# Substitutions in a minibinder against dihydroneopterin aldolase

The target is dihydroneopterin aldolase from a Myxococcales bacterium.

Target sequence: MPIPRNRKGTPLKRSDRVLIRGLQLETVVGILDHERVRTQPLSLDLDLTVDFSQIEHPQDYDHIIDYAAVSKLAVNLAIEGEYLLLETMGEDLCAAIFKDFTVQHIRLVIEKPEAVADARWVGVEMERSRPE

Starting binder: GISEEEVERALERYEKDPSPKNFVAAYLAIREAAETSPKAEGWLERLRERVEGNPILAKAFDNEERVARRRAQ

This is the structural model for those sequences.
């Protein structure tokens, strides 16, 4: 399928997103003493902006984002890091995804569902664009 | 911004009571001051020396430094 073009023949950019919602893991994270010695649940949401304009044929799989692989990378890194701050975990997650996958922009939410008893969850949301 | 006296107080609090909470407060104070103070490198070295021998905080320091270096790129 041909990519739409403006009047100068320049391809119009498509900014489709691969979505991962509610990716569950158990890890050591946080600054409280009990958090350093016991795991707690986290949930990750990822919106991965990709440019599918380079895929002209079904066999061009190199341009397809493997969401199972991204999920595995994210879980393994979050567990390995034993982070004090969710922001630091999020920075490393985004950097690792940019390194291993052709992703242009990431929106990441990290949720701590047990941190505040009366809240469904608390957490951080961050967005990062691929460094040029 | 943060004053040099505020950074010194955060560092002293950590040195007297080396908890993960006090470590984070000291580290973030140093990073905020780094935008305007030439003393930040000395404060980071002081903090690095103080977390040696504590594997949890040494790992935390390395994680934060990796992120900070990446941001400077």
């Amino acid at each position: 399928m041909p990519i739409p073009r403006n009047r100068k023949g320049t391809p119009l950019k498509r900014s489709d997103r691969v979505l991962i919602r509610g990716l569950q893991l158990e890890t050591v994270v946080g600054i409280l003493d009990h958090e350093r010695v016991r795991t707690q649940p986290l949930s990750l949401d990822l919106d991965l902006t990709v440019d599918f304009s380079q895929i002209e044929h079904p066999q061009d799989y190199d341009h397809i984002i493997d969401y199972a692989a991204v999920s595995k990378l994210a879980v393994n890194l979050a567990i390995e890091g034993e982070y004090l701050l969710l922001e630091t975990m999020g920075e490393d997650l985004c950097a690792a995804i940019f390194k291993d996958f052709t992703v242009q922009h990431i929106r990441l939410v990290i949720e701590k569902p047990e941190a505040v008893a009366d809240a469904r969850w608390v957490g951080v949301e961050m967005e990062r664009s691929r460094p040029e | 911004g943060i004053s040099e006296e505020e950074v010194e107080r955060a560092l002293e609090r950590y040195e007297k009571d080396p908890s993960p909470k006090n470590f984070v407060a000291a580290y973030l104070a140093i990073r905020e001051a780094a935008e305007t103070s030439p003393k930040a490198e000395g404060w980071l070295e002081r903090l690095r020396e103080r977390v040696e021998g504590n594997p949890i905080l040494a790992k935390a320091f390395d994680n934060e430094e990796r992120v900070a270096r990446r941001r400077a790129q």

All structures and outcomes described here were computed, and none has been verified by measurement.

## Variant 1

Changing binder proline 20 to serine and arginine 66 to tyrosine had a strongly detrimental predicted effect on affinity. In the reference (the best design so far, here the starting one), Pro20 in helix 2 rested against target Ile31, and Arg66 in helix 4 formed a salt bridge with target Asp92. Serine offers less nonpolar surface and tyrosine has no positive charge, so either could have been responsible. The variant could not be placed reliably on the target.

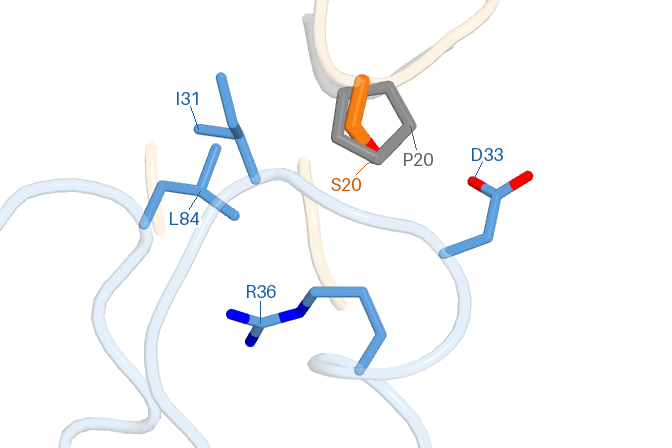
Proline 20 to serine, overlaid on the earlier design's pose, with the old side chain gray, the new one orange, and target Ile31, Asp33, Arg36 and Leu84 blue. Dashes in these pictures mark polar contacts in a single prediction; the text follows the consensus of the predictions, so the two can differ.

## Variant 2

With valine 24 changed to tyrosine and arginine 66 to glutamate, the modelled interaction was severely undermined. Binder Val24, in helix 2, had nestled against target Leu84 and Leu85. The binding arrangement became uncertain, perhaps because a large ring crowded those leucines or because glutamate repelled target Asp92.

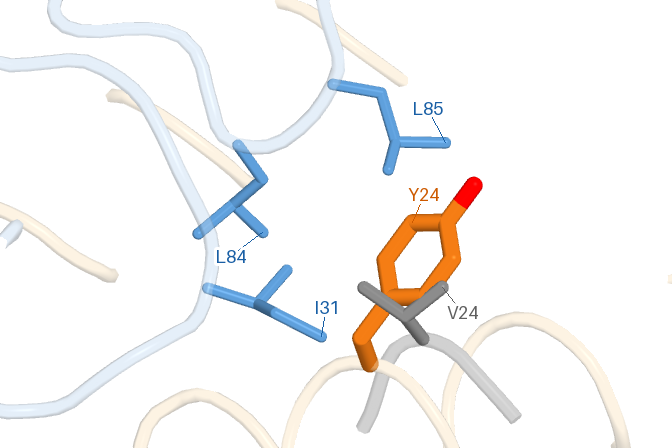
Valine 24 to tyrosine, with target Ile31, Leu84 and Leu85.

## Variant 3

Substituting proline 20 to asparagine and alanine 60 to tryptophan lowered predicted affinity. Binder Ala60, in helix 4, had lain against target Leu84, where tryptophan may not fit, while asparagine is a polar partner for target Ile31. No dependable structure of the complex emerged to test either idea.

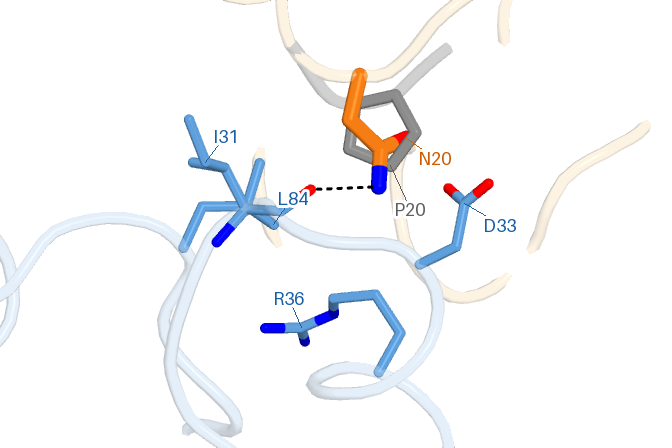
Proline 20 to asparagine, with target Ile31, Asp33, Arg36 and Leu84.

## Variant 4

Compared with the reference, the binder carrying leucine 57 to methionine showed a predicted gain in affinity. This helix 4 position only grazed target Leu84 before and after, so the contacts did not explain the gain. Met57 was carried into the new reference.

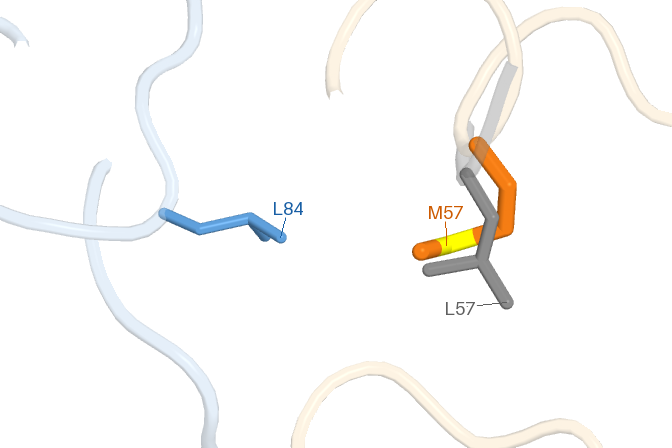
Leucine 57 to methionine, beside target Leu84.

## Variant 5

Arginine 66 to glutamine was predicted to hinder binding. The salt bridge to target Asp92 disappeared, and the shorter, neutral glutamine found no lasting partner. As a lone substitution, it suggested that the charge pair mattered and that polarity alone could not replace it.

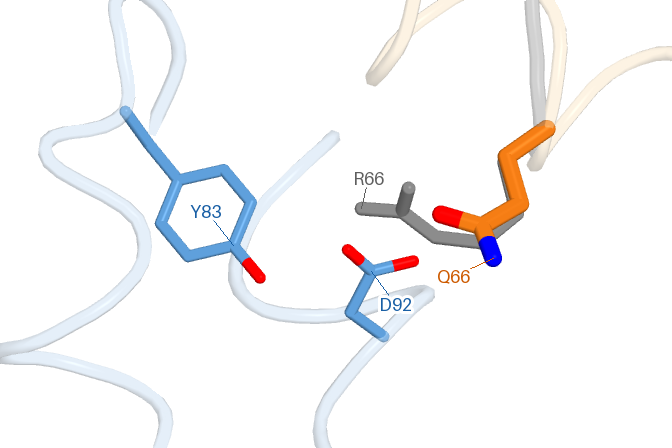
Arginine 66 to glutamine, with target Tyr83 and Asp92.

## Variant 6

For lysine 59 to proline with alanine 60 to phenylalanine, the computed verdict was a heavy loss. Binder Lys59, in helix 4, had hydrogen-bonded to the backbone of target Glu80 and leaned on Gly81. Proline cannot donate that bond and tends to disrupt helices, while phenylalanine may have crowded target Leu84. The model gave no trustworthy placement, and neither substitution could be singled out.

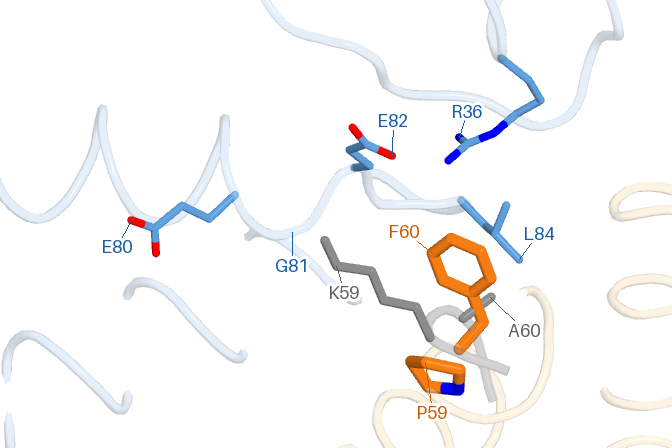
Lysine 59 to proline and alanine 60 to phenylalanine, with target Arg36, Glu80, Gly81, Glu82 and Leu84.

## Variant 7

The expected effect of phenylalanine 23 to glutamine with glutamate 64 to glutamine was highly detrimental. Binder Phe23, in helix 2, had covered target Leu84, and Glu64, in helix 4, had touched and hydrogen-bonded to target Thr88. The variant's position on the target was unresolved. Losing the greasy ring or weakening the hydrogen bond could each have contributed.

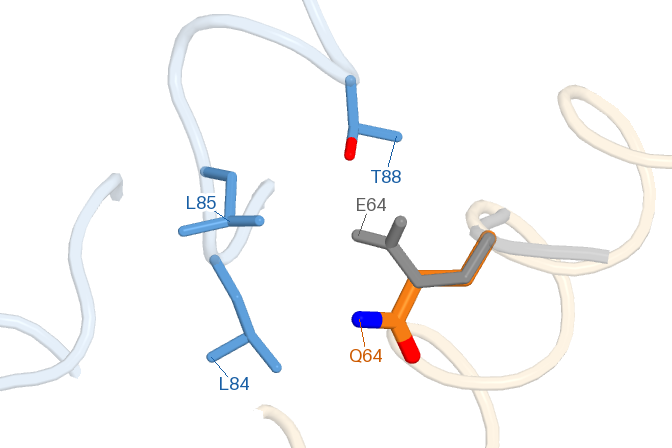
Glutamate 64 to glutamine, with target Leu84, Leu85 and Thr88.

## Variant 8

Changing lysine 59 to glutamate and arginine 66 to asparagine greatly weakened the predicted interaction. No reliable complex was obtained. Both substitutions removed positive charges facing an acidic stretch of the target, and binder Glu59 might also have been repelled by target Glu80 and Glu82.

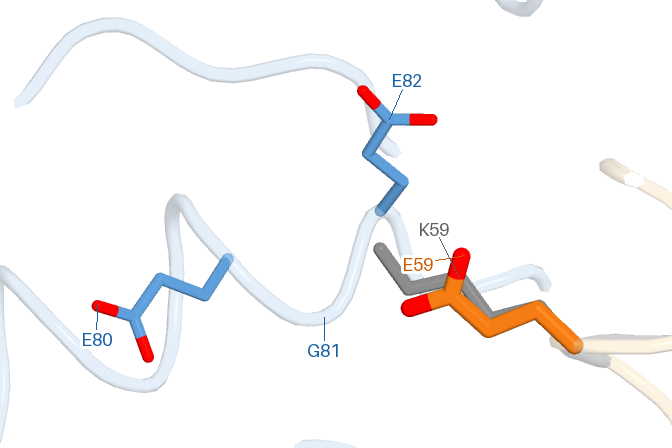
Lysine 59 to glutamate, with target Glu80, Gly81 and Glu82.

## Variant 9

Asparagine 63 to glutamine raised predicted affinity. Both residues, in binder helix 4, hydrogen-bonded to the backbone of target Gly81 and lay against Tyr83. The extra methylene may have let the amide reach more comfortably, though the contacts themselves did not change. Gln63 joined the reference.

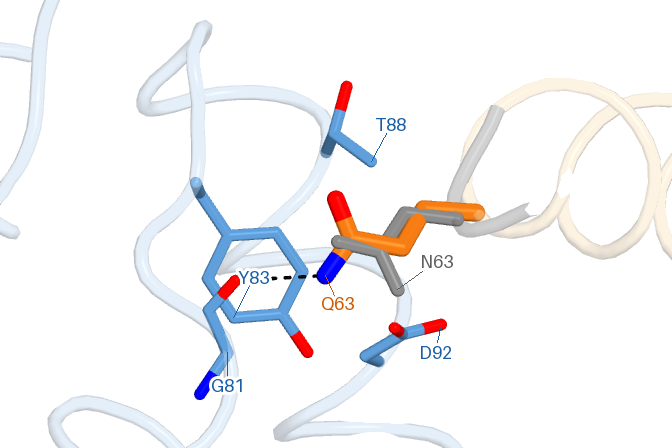
Asparagine 63 to glutamine, with target Gly81, Tyr83, Thr88 and Asp92.

## Variant 10

Relative to the reference, the binder with lysine 59 to arginine and arginine 70 to tryptophan showed a loss of modelled affinity. Binder Arg59 kept the bond to the target's Glu80 backbone and paired with Glu82, but no longer rested on Gly81. In helix 4, Trp70 still touched target Ala95 but lacked the salt bridge Arg70 had made with Asp92. That missing bridge was a plausible cause, although it was not isolated.

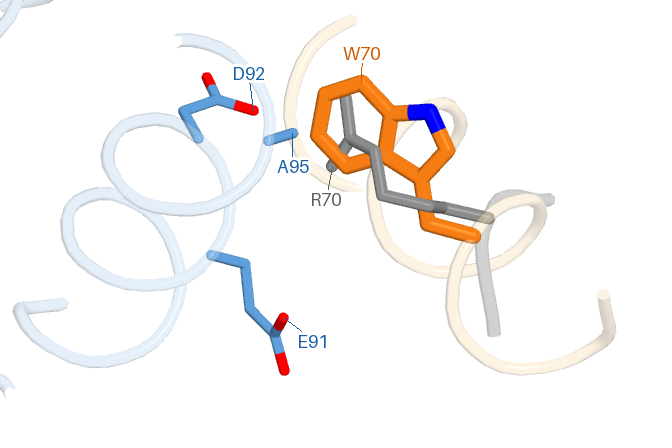
Arginine 70 to tryptophan, with target Glu91, Asp92 and Ala95.

## Variant 11

Together, glutamate 41 to lysine and isoleucine 56 to aspartate were predicted to help binding. Binder position 41, in helix 3, made no persistent target contact either way. In helix 4, Ile56 had only brushed target Arg36, whereas Asp56 formed a salt bridge with it, despite lying near the like-charged target Glu82. Binder Lys59 also regained a bridge to Glu82 seen in the starting design. These charge pairs offered an explanation, but a contribution from Lys41 could not be excluded. Both substitutions entered the reference.

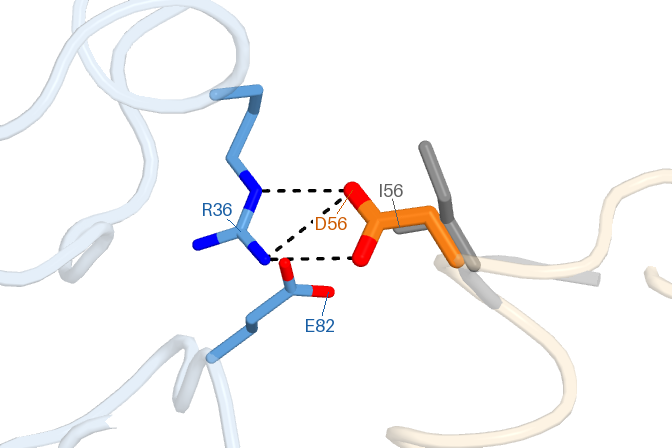
Isoleucine 56 to aspartate, with target Arg36 and Glu82.

## Variant 12

For lysine 21 to glutamate, the predicted verdict was neutral. Both side chains, in binder helix 2, lay against target Ile31, suggesting that this contact used their carbon stems rather than their charges. The reference kept Lys21.

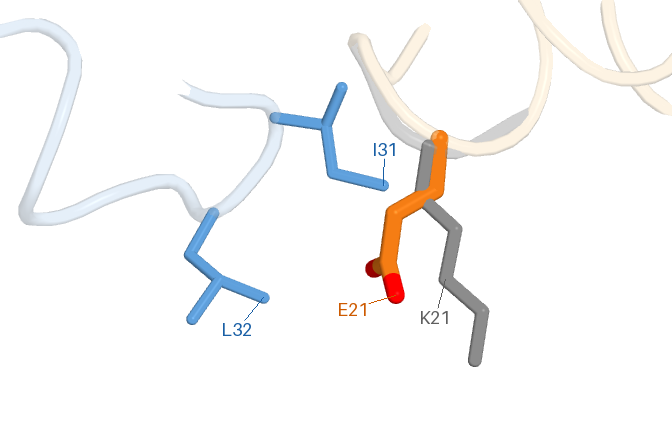
Lysine 21 to glutamate, with target Ile31 and Leu32.

## Variant 13

The computed effect of alanine 60 to glycine on affinity was sharply detrimental. Where alanine had sat against target Leu84, glycine only skimmed Arg36, Glu82 and Leu84. Three other binder-to-target contacts vanished: Pro20 with Arg36, Lys21 with Ile31, and Val24 with Leu84. New ones joined binder Pro20 to target Leu32 and binder Tyr27 to target Leu85, and a backbone hydrogen bond linked binder Asp56 with target Arg36. Alanine's methyl group probably helped seat the binder, and glycine may also have loosened the helix.

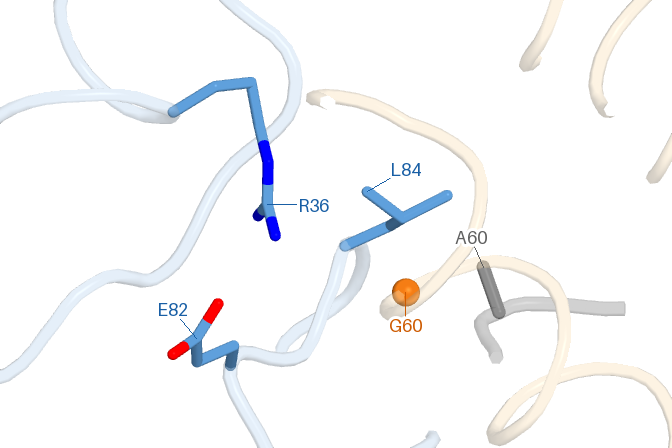
Alanine 60 to glycine, with target Arg36, Glu82 and Leu84.

## Variant 14

Arginine 66 to phenylalanine badly undermined the modelled interaction. The complex could not be predicted with confidence. Like every other replacement at this position, phenylalanine lacked the positive charge to pair with target Asp92, and a nonpolar ring beside that carboxylate may have added to the cost.

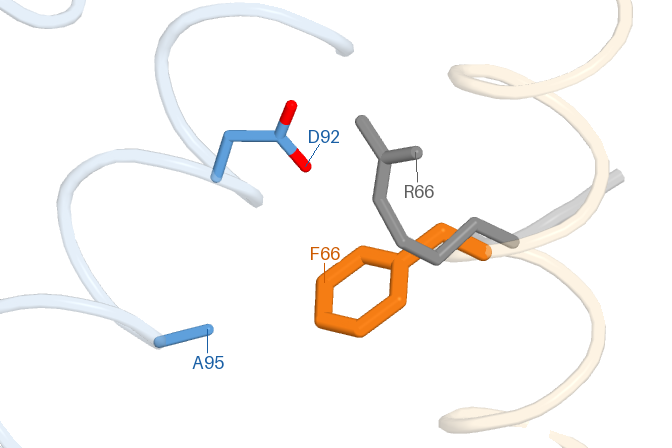
Arginine 66 to phenylalanine, with target Asp92 and Ala95.

## Variant 15

Glutamate 35 to lysine left predicted affinity about the same. Neither side chain, in binder helix 2, engaged the target consistently, which probably explained why reversing the charge mattered little. The reference retained Glu35.

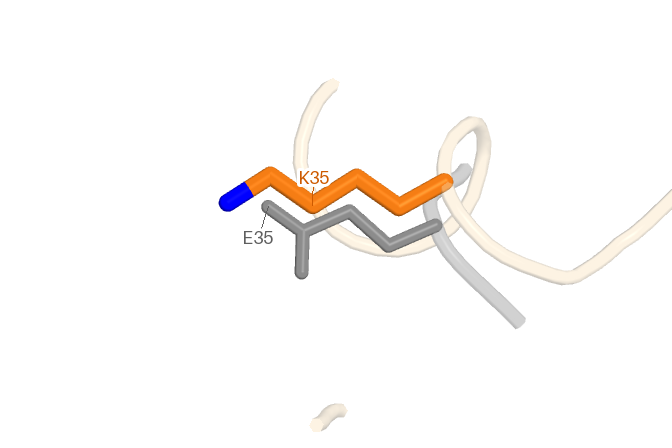
Glutamate 35 to lysine, with no target residue near enough to draw.

## Variant 16

Against the reference, the binder carrying proline 20 to glutamate showed a large predicted loss of affinity. Proline had fitted against target Ile31 and Arg36, whereas glutamate touched Arg36 and Leu84. Binder Val67 gained contact with target Thr88, but binder Asp56 and Lys59 lost their bridges to target Arg36 and Glu82, and Met57 lost the contact it had by then made with target Leu84. Consistent with the serine and asparagine variants, this site seemed to prefer a compact nonpolar ring.

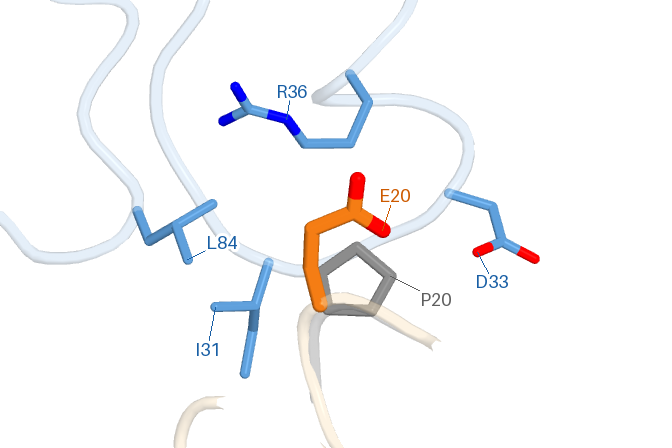
Proline 20 to glutamate, with target Ile31, Asp33, Arg36 and Leu84.

## Variant 17

Aspartate 56 to leucine with arginine 71 to alanine was expected to hinder binding. Neither new residue held a target contact. Binder position 56 lost its bridge to target Arg36, and position 71, in helix 4, lost its bridge to target Glu91. The Met57 contact with target Leu84 and the Lys59 bridge to target Glu82 also went. These losses apparently outweighed any relief from like charges near target Glu82 and Arg128.

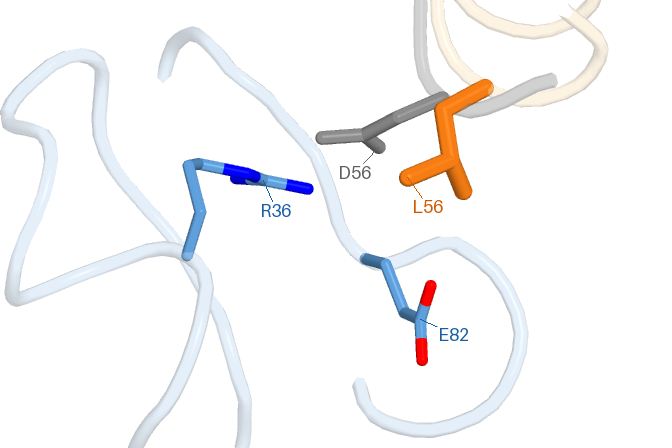
Aspartate 56 to leucine, with target Arg36 and Glu82.

## The final design

The best design was variant 11, which carried Lys41, Asp56, Met57 and Gln63. Its interface was modelled with confidence, and it was predicted to bind far better than the starting binder.

Final binder: GISEEEVERALERYEKDPSPKNFVAAYLAIREAAETSPKAKGWLERLRERVEGNPDMAKAFDQEERVARRRAQ

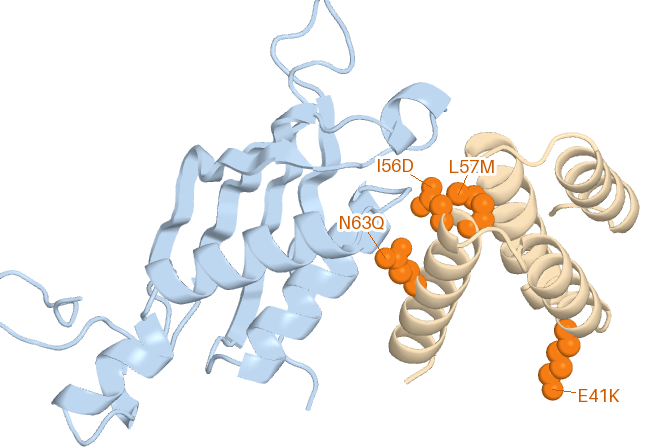
The final complex, with the target pale blue, the binder pale orange and side chains that differ from the start as orange spheres.

## What this target wants

The predictions favored close nonpolar packing on the target's Ile31, Leu84 and Leu85 loops, supplied by binder Pro20, Phe23, Val24, Met57 and Ala60. Proline at 20 and alanine at 60 had the clearest support, while position 21 accepted either charge.

Around that patch, they favored complementary charges: binder Arg66 and Arg70 against target Asp92, Arg71 against Glu91, Lys59 against Glu82, and Asp56 against Arg36. Only Arg66 among these was tested alone. Binder Gln63 and Glu64 added hydrogen bonds to the target's Gly81 backbone and Thr88.

The predictions argued against removing the positive charge at 66, placing polar residues at 20, or putting glycine at 60. Bulky rings at 24, 60 and 70 also looked unfavorable, though they were tried only alongside other substitutions.